Researcher: What surface does this nanobody cover on its target, carbon monoxide dehydrogenase from unclassified Thermoplasmatales?

Target, possibly a single domain: MQFNGEFEVAAPIKEVYSFLSDIDKIIAIIPDLLSVEKIDANSSRLSVKAGLSFIKGKFNLLFEIKDRKEDDSVAVSARGSGSGSSLDLKASYALRPVDAGKTAVSWNVEMTMGGMVASMGSRVLNGAAEKYIKTLTASFQRSFEDGTKQ

Starting nanobody: QVQLQESGGGLVQAGGSLRLSCAASGRTFIYYNMGWFRQAPGKEREFVATIDTIRGRTYYTDSVKGRFTISRDNAKNTVYLQMNSLKPDDTAVYYCAAGRAGRRRLTLPETFAYWGQGTQVTVSS

Structure prediction before any mutation:
């Protein structure tokens, strides 16, 4: 499965890059995070709650920053399994300044799922993935907005 | 999950200072926005200060701006509230709170999932 898009962030490019290049800041906005074991500056082992309402349990993921280009791009991967299913995810984020206080983020996600979750059909899997991506994108944008806004 | 324990409350004369501490247990402290709320008798819990974990931005209710400072020490899993120029109106139970990053409305208690037991601050005339 492949997904792509673009969104804007209300921050200068250096601040947006600083966020994307810091594994702990990325982890802070991951939905349903249960636990983290830091390995080094580029990798952490995560446990997350399963994102489908009818599948209970957790996924154990190796989350890695695979590449960094200062003020330009970040590439990440997540690989692991849980509840009889597997996930292999690769994502890239490319940054472009819009003006002094705003950055455009172009992103691509490539995702492979296996095991029990893969038997649910592509429409259900695409729907779940799109919901997770929307949630992450919104949390990303909100991290740079005025926290007092309604 | 995180457990929070406040300390540093007490009785102080108006114009005095106190520093509140909130110790967090668990391995996930650095992933949370941290805040201080307070509740006076007969009143609703109100926002005092928040520090976000992504940018380290701080937010204060108007009545404490310039007098109170929120800070965090991620190495010690601790958030602080430095309270200067205290007034009798600052008398309340002060609660430490933690909430997930990437949320709006950081001035509302509803955005915080974890709470301490509270510490009493009493400011005498």
């Amino acid at each position: 499965m492949q997904f792509n898009g673009e969104f804007e962030v209300a921050a200068p490019i250096k601040e947006v890059y600083s966020f994307l290049s810091d594994i702990d800041k990325i982890i802070a906005i991951i939905p349903d995070l249960l636990s983290v074991e830091k390995i080094d500056a580029n990798s952490s082992r995560l446990s997350v709650k399963a994102g489908l309402s009818f599948i209970k349990g957790k996924f154990n993921l190796l989350f890695e920053i695979k590449d960094r280009k200062e003020d330009d791009s970040v590439a990440v991967s997540a690989r692991g399994s849980g509840s009889g299913s597997s996930l292999d995810l690769k994502a890239s984020y490319a940054l472009r300044p819009v003006d002094a206080g705003k950055t455009a983020v172009s992103w691509n996600v490539e995702m492979t799922m296996g095991g029990m979750v893969a038997s649910m059909g592509s429409r259900v899997l695409n729907g779940a993935a799109e919901k997770y991506i929307k949630t992450l994108t919104a949390s990303f944008q909100r991290s740079f907005e005025d926290g007092t806004k309604q | 999950q995180v457990q929070l324990q406040e300390s540093g409350g007490g009785l102080v004369q108006a114009g005095g200072s106190l520093r509140l501490s909130c110790a967090a247990s668990g391995r996930t402290f650095i992933y949370y926005n941290m805040g201080w709320f307070r509740q006076a008798p007969g009143k609703e819990r109100e926002f005092v200060a928040t520090i976000d974990t992504i940018r380290g931005r701080t937010y204060y209710t108007d009545s404490v701006k310039g007098r109170f400072t929120i800070s965090r020490d991620n190495a010690k899993n601790t958030v602080y509230l430095q309270m200067n120029s205290l007034k009798p109106d600052d008398t309340a139970v002060y609660y430490c709170a933690a909430g997930r990053a990437g949320r709006r409305r950081l001035t509302l208690p509803e955005t915080f999932a974890y709470w301490g037991q509270g510490t009493q601050v009493t400011v005498s005339s």

Modeller: It covers two helices, a neighbouring strand and the C-terminal tail. All structures and changes in binding here are computed, with no measurement to confirm them. Numbering is sequential along each chain, not an antibody scheme.

Researcher: What does Arg103Gln do in the nanobody's CDR3?

Modeller: It ranks about the same, so the start remains the running best. Both side chains only graze the target's Arg142.

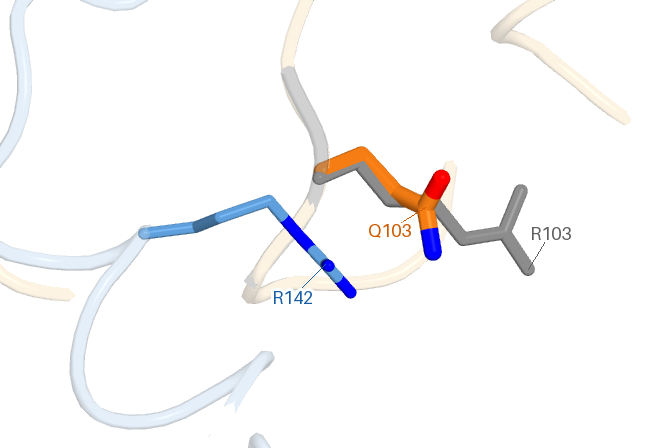
Arg103Gln beside target Arg142, with the old side chain gray, the new one orange and target residues blue. These views use one predicted model apiece and draw its polar contacts as dashes; the text goes by what most predictions agree on, which may be fewer bonds.

Researcher: And Arg100Gln, in the same loop?

Modeller: That ranks higher and becomes the running best. Glutamine makes the same hydrogen bonds as arginine to the target backbone at Ala28 and Ile30, so the contacts don't explain the gain.

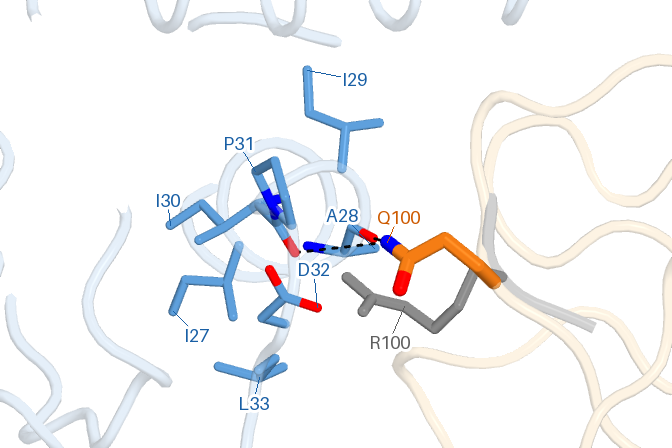
Arg100Gln near target Ala28, Ile29 and Ile30.

Researcher: How about Arg27Ile in CDR1 with Leu106Phe in CDR3?

Modeller: Predicted binding is far weaker, and the pair is dropped. In the running best, Arg27 brushes the target's Val36 and Glu37, while Leu106 lies against its Gly147, hydrogen-bonded backbone to backbone. The variant cannot be placed reliably, and either swap could be responsible.

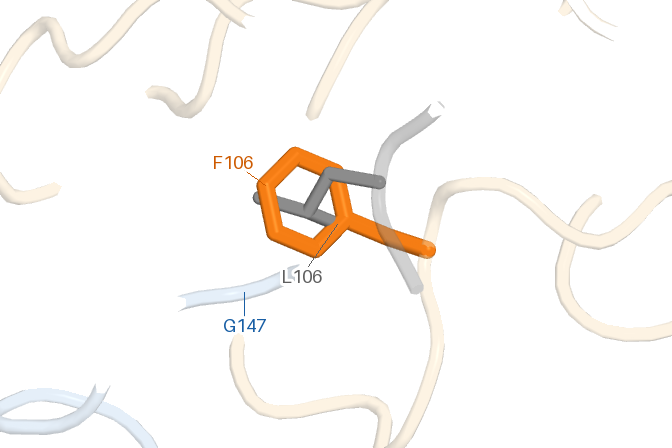
Leu106Phe beside target Gly147.

Researcher: What about Thr28Leu in CDR1, Ile54Val and Gly56Asp in CDR2, and Arg103Gln together?

Modeller: This variant ranks better, and all four carry forward. Where threonine meets only the target's Ser35, the longer leucine covers Leu33 through Val36. Val54 stays against the target's Phe19 and Lys25 but gives up Ser143. Asp56 forms a salt bridge to Lys25 where glycine has no lasting contact, and Gln103 still skims Arg142. The wider packing and charge pair plausibly help, though no swap can be credited alone.

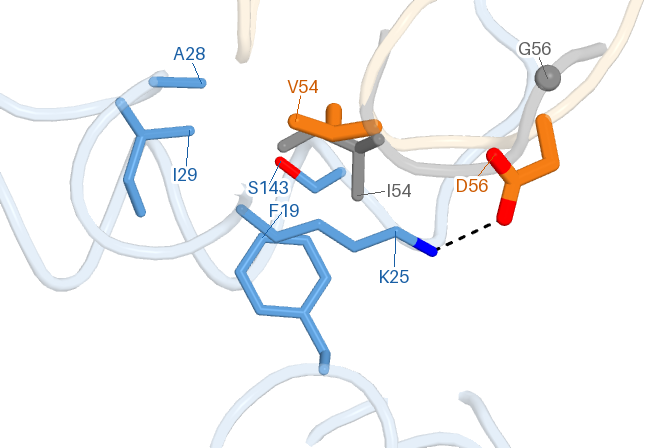
Ile54Val and Gly56Asp near target Phe19, Lys25 and Ser143.

Researcher: Suppose we combine Arg55Tyr in CDR2 with Leu106Val.

Modeller: The variant ranks far lower and is set aside. Arg55 hydrogen-bonds to the target backbone at Arg142 and Glu145, whereas tyrosine just rests against Phe144. The nanobody's Asp56 also loses its salt bridge. Val106 preserves leucine's contacts with the target's Gly147, so position 55 is the likelier cause.

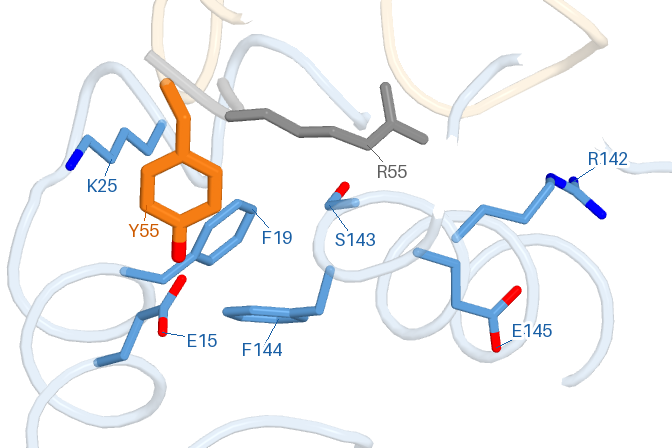
Arg55Tyr near target Arg142, Phe144 and Glu145.

Researcher: And Arg55Lys by itself?

Modeller: It ranks worse and is not kept. Lysine touches the target's Ser143 but makes neither of those backbone bonds, and the Asp56 bridge goes too. Positive charge alone seems insufficient: arginine's branched tip can donate hydrogen bonds to several well-spaced carbonyls.

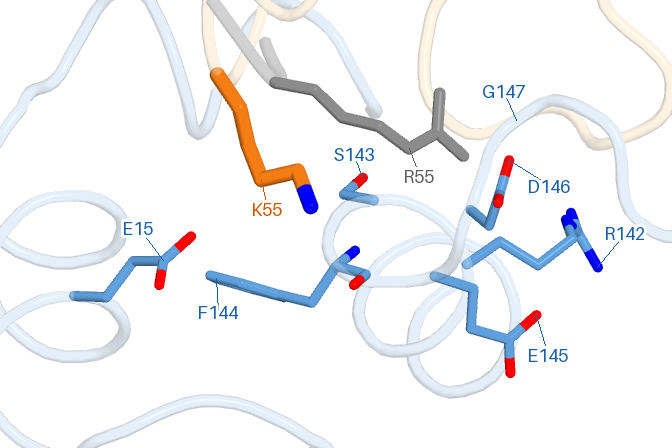
Arg55Lys near target Arg142, Ser143 and Glu145.

Researcher: How does Gly102Leu fare in CDR3?

Modeller: Predicted binding is much weaker, so glycine stays. Its backbone hydrogen-bonds to the target's Arg142. Leucine touches the target's Ile29, Ser139 and Ser143, but that bond disappears, as does the one from the nanobody's Gln100 to Ala28. The added bulk probably displaces the loop.

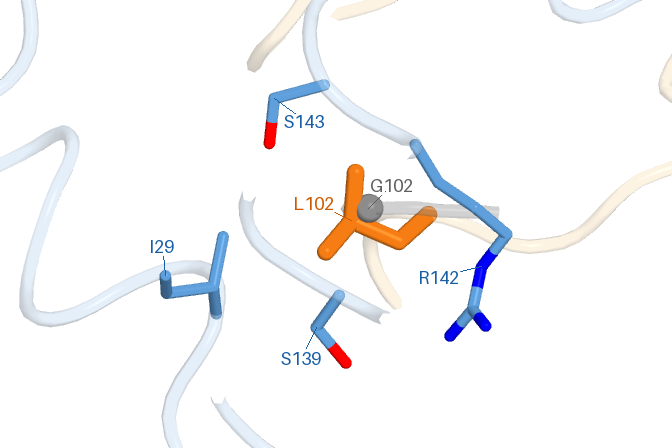
Gly102Leu among target Ile29, Ser139, Arg142 and Ser143.

Researcher: What happens with Tyr31His in CDR1?

Modeller: It ranks far worse and is discarded. Both rings lie against the target's Asp24, Ile27, Ala28 and Val36, but histidine hydrogen-bonds to the backbone of Asp24, while tyrosine reaches its side chain. The shorter ring may be unable to replace that hydroxyl-to-acid bond.

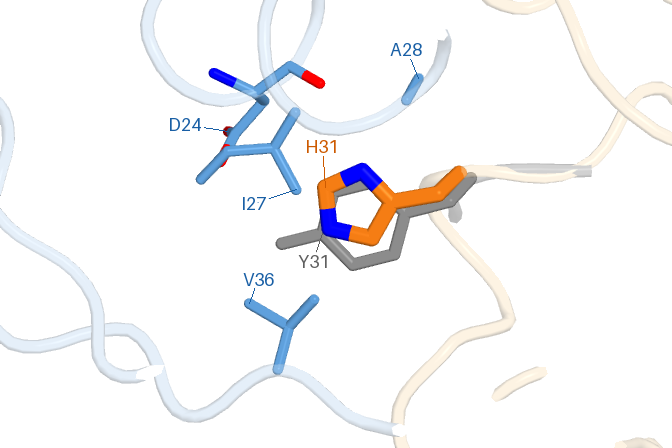
Tyr31His against target Asp24, Ile27, Ala28 and Val36.

Researcher: Take Thr53Asp, Arg55Val and Asp56Ser in CDR2, plus Arg104Tyr in CDR3.

Modeller: Together they rank much lower, and none is kept. No dependable binding pose emerges. Thr53 only grazes the target's Lys25, but the other swaps remove the groups behind Arg55's hydrogen bonds and two salt bridges, Asp56 to the target's Lys25 and Arg104 to its Glu145. Their separate costs are unknown.

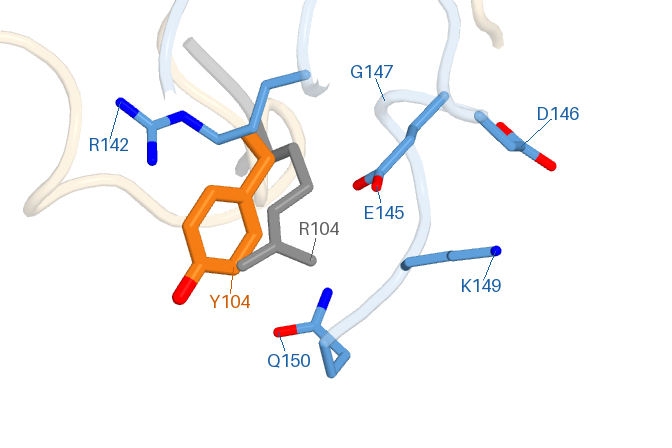
Arg104Tyr near target Arg142, Glu145 and Lys149.

Researcher: What does Gly102Lys do?

Modeller: Predicted binding is far weaker, leaving the running best unchanged. The variant's position on the target is too uncertain to read contacts from. Lysine may crowd glycine's close approach to Arg142, and it would bring like charges together.

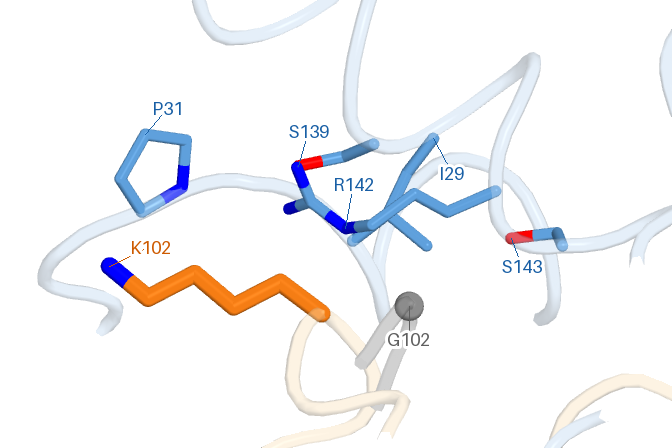
Gly102Lys, laid onto the earlier design's pose, near target Ile29, Ser139 and Arg142.

Researcher: And Tyr32Leu in CDR1 with Gln100Lys?

Modeller: The pair ranks higher, making a new running best. Neither residue at 32 holds a contact with the target. Gln100 by now bonds only to the target's Ala28 backbone, while lysine bonds to both Ala28 and Ile30 and leans on Ile29. An amine suits carbonyls exposed at a helix end, which may explain the gain, though Leu32 could contribute indirectly.

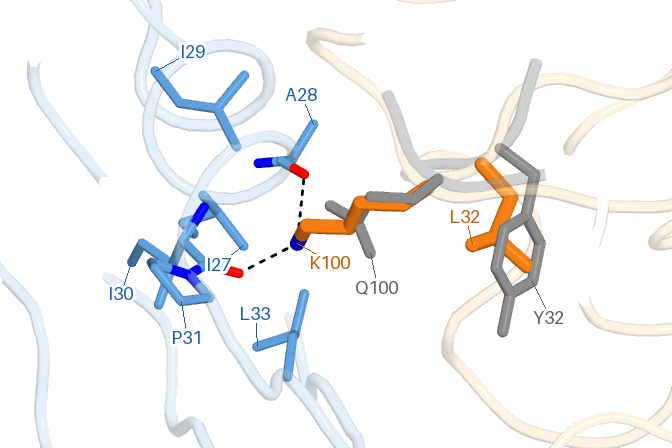
Gln100Lys and Tyr32Leu, with target Ala28, Ile29 and Ile30.

Researcher: How do Leu28Gly and Asp56Glu compare?

Modeller: They rank far worse and are both dropped. Glycine gives up leucine's packing along the target's Leu33, Leu34 and Ser35. Glutamate keeps the charge yet misses Lys25, perhaps because it is too long. The nanobody's Arg55 also loses backbone bonds while pairing with the target's Glu15. The blame can't be divided.

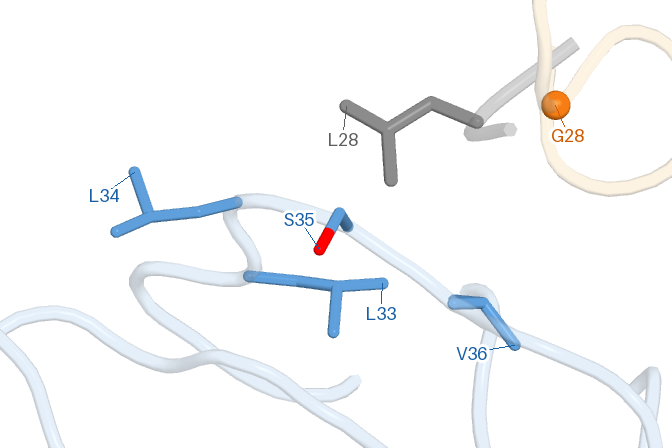
Leu28Gly beside target Leu33, Leu34 and Ser35.

Researcher: What about Tyr31Ile?

Modeller: It ranks much lower, so tyrosine stays. Isoleucine touches the target's Ala28, Leu33 and Val36 but loses Ile27 and the hydrogen bond to Asp24. As with histidine, this suggests the site needs tyrosine's reach and hydroxyl.

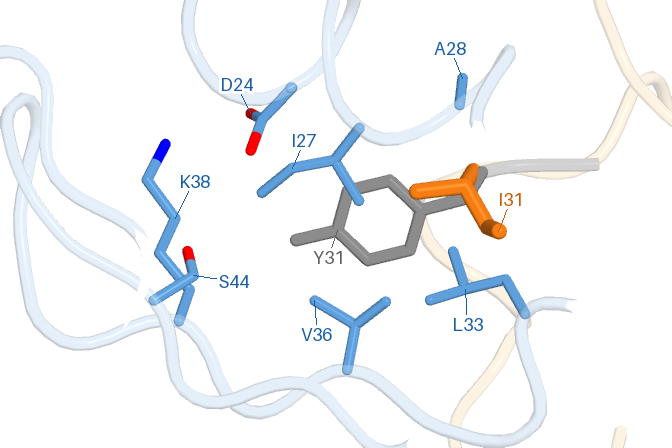
Tyr31Ile near target Asp24, Ile27, Ala28 and Val36.

Researcher: And Ile30Val in the nanobody's CDR1?

Modeller: Predicted binding is essentially unchanged, and the running best stands. Isoleucine only brushes the target's Asp24 and valine falls short of it, so little seems at stake.

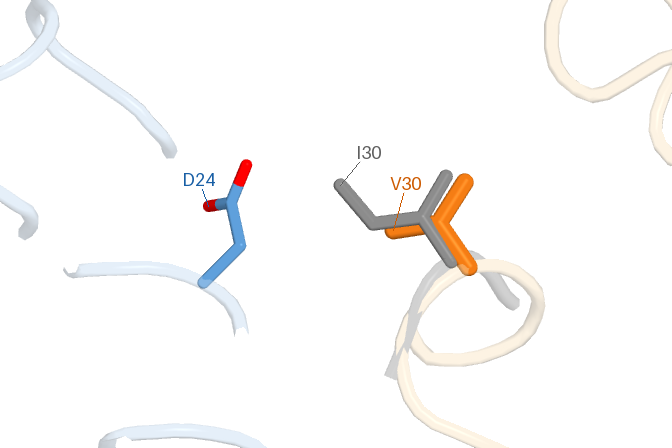
Ile30Val near target Asp24.

Researcher: How does Gly102His do with Arg104Lys?

Modeller: That variant ranks far lower and is not kept. His102 retains the backbone bond to the target's Arg142 and meets Ile29 and Ser139, but the nanobody's Lys100 loses its hold on Ala28 and Ile29. Lys104 keeps the salt bridge to the target's Glu145 while losing a bond to the Gln150 backbone. Crowding at 102 fits the earlier variants, though either swap may matter.

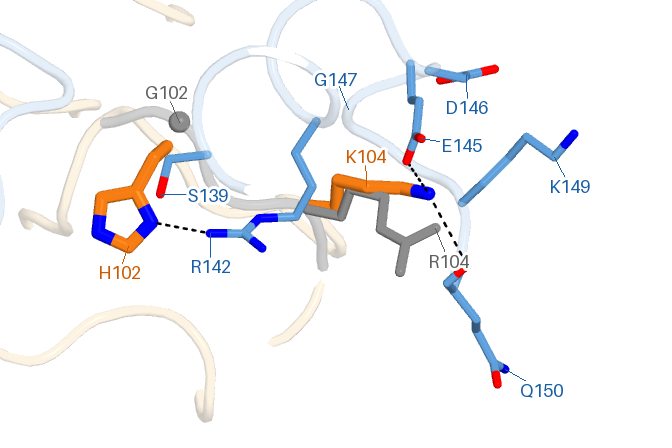
Arg104Lys and Gly102His near target Ser139, Arg142, Glu145 and Gln150.

Researcher: Which design is best overall?

Modeller: The one carrying Thr28Leu, Tyr32Leu, Ile54Val, Gly56Asp, Arg100Lys and Arg103Gln. It ranks far better than the start, with a confidently predicted interface.

Final nanobody: QVQLQESGGGLVQAGGSLRLSCAASGRLFIYLNMGWFRQAPGKEREFVATIDTVRDRTYYTDSVKGRFTISRDNAKNTVYLQMNSLKPDDTAVYYCAAGKAGQRRLTLPETFAYWGQGTQVTVSS

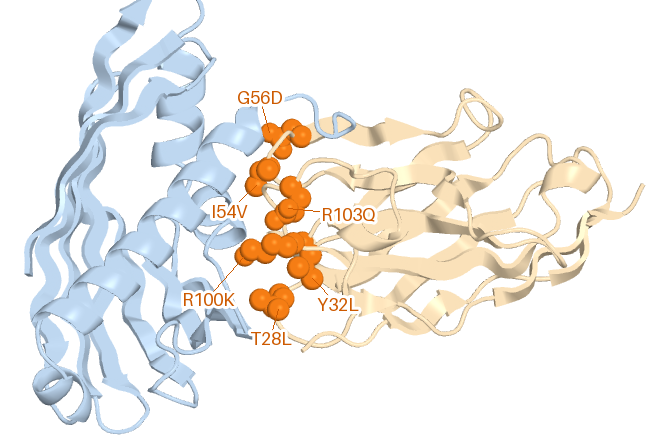
The final complex, with the target pale blue, the nanobody pale orange and side chains that differ from the start as orange spheres.

Researcher: So what does this target want from a binder?

Modeller: The single-swap predictions favor tyrosine at nanobody position 31 for the target's Asp24, arginine at 55 for the backbone around Arg142 to Glu145, and glycine at 102, where room seems scarce.

With less certainty, since they come from combined swaps, they favor hydrophobic Leu28 along the target's strand, Val54 against its Phe19, short acidic Asp56 opposite its Lys25, and Lys100 at the helix end. The nanobody's Arg104 pairs with the target's Glu145, while Arg105 and Leu106 hold the tail through backbone bonds.

Positions 30 and 103 tolerate the swaps tried. The predictions argue against adding bulk at 102, shortening 31, or assuming that a residue of the same charge can stand in at 55.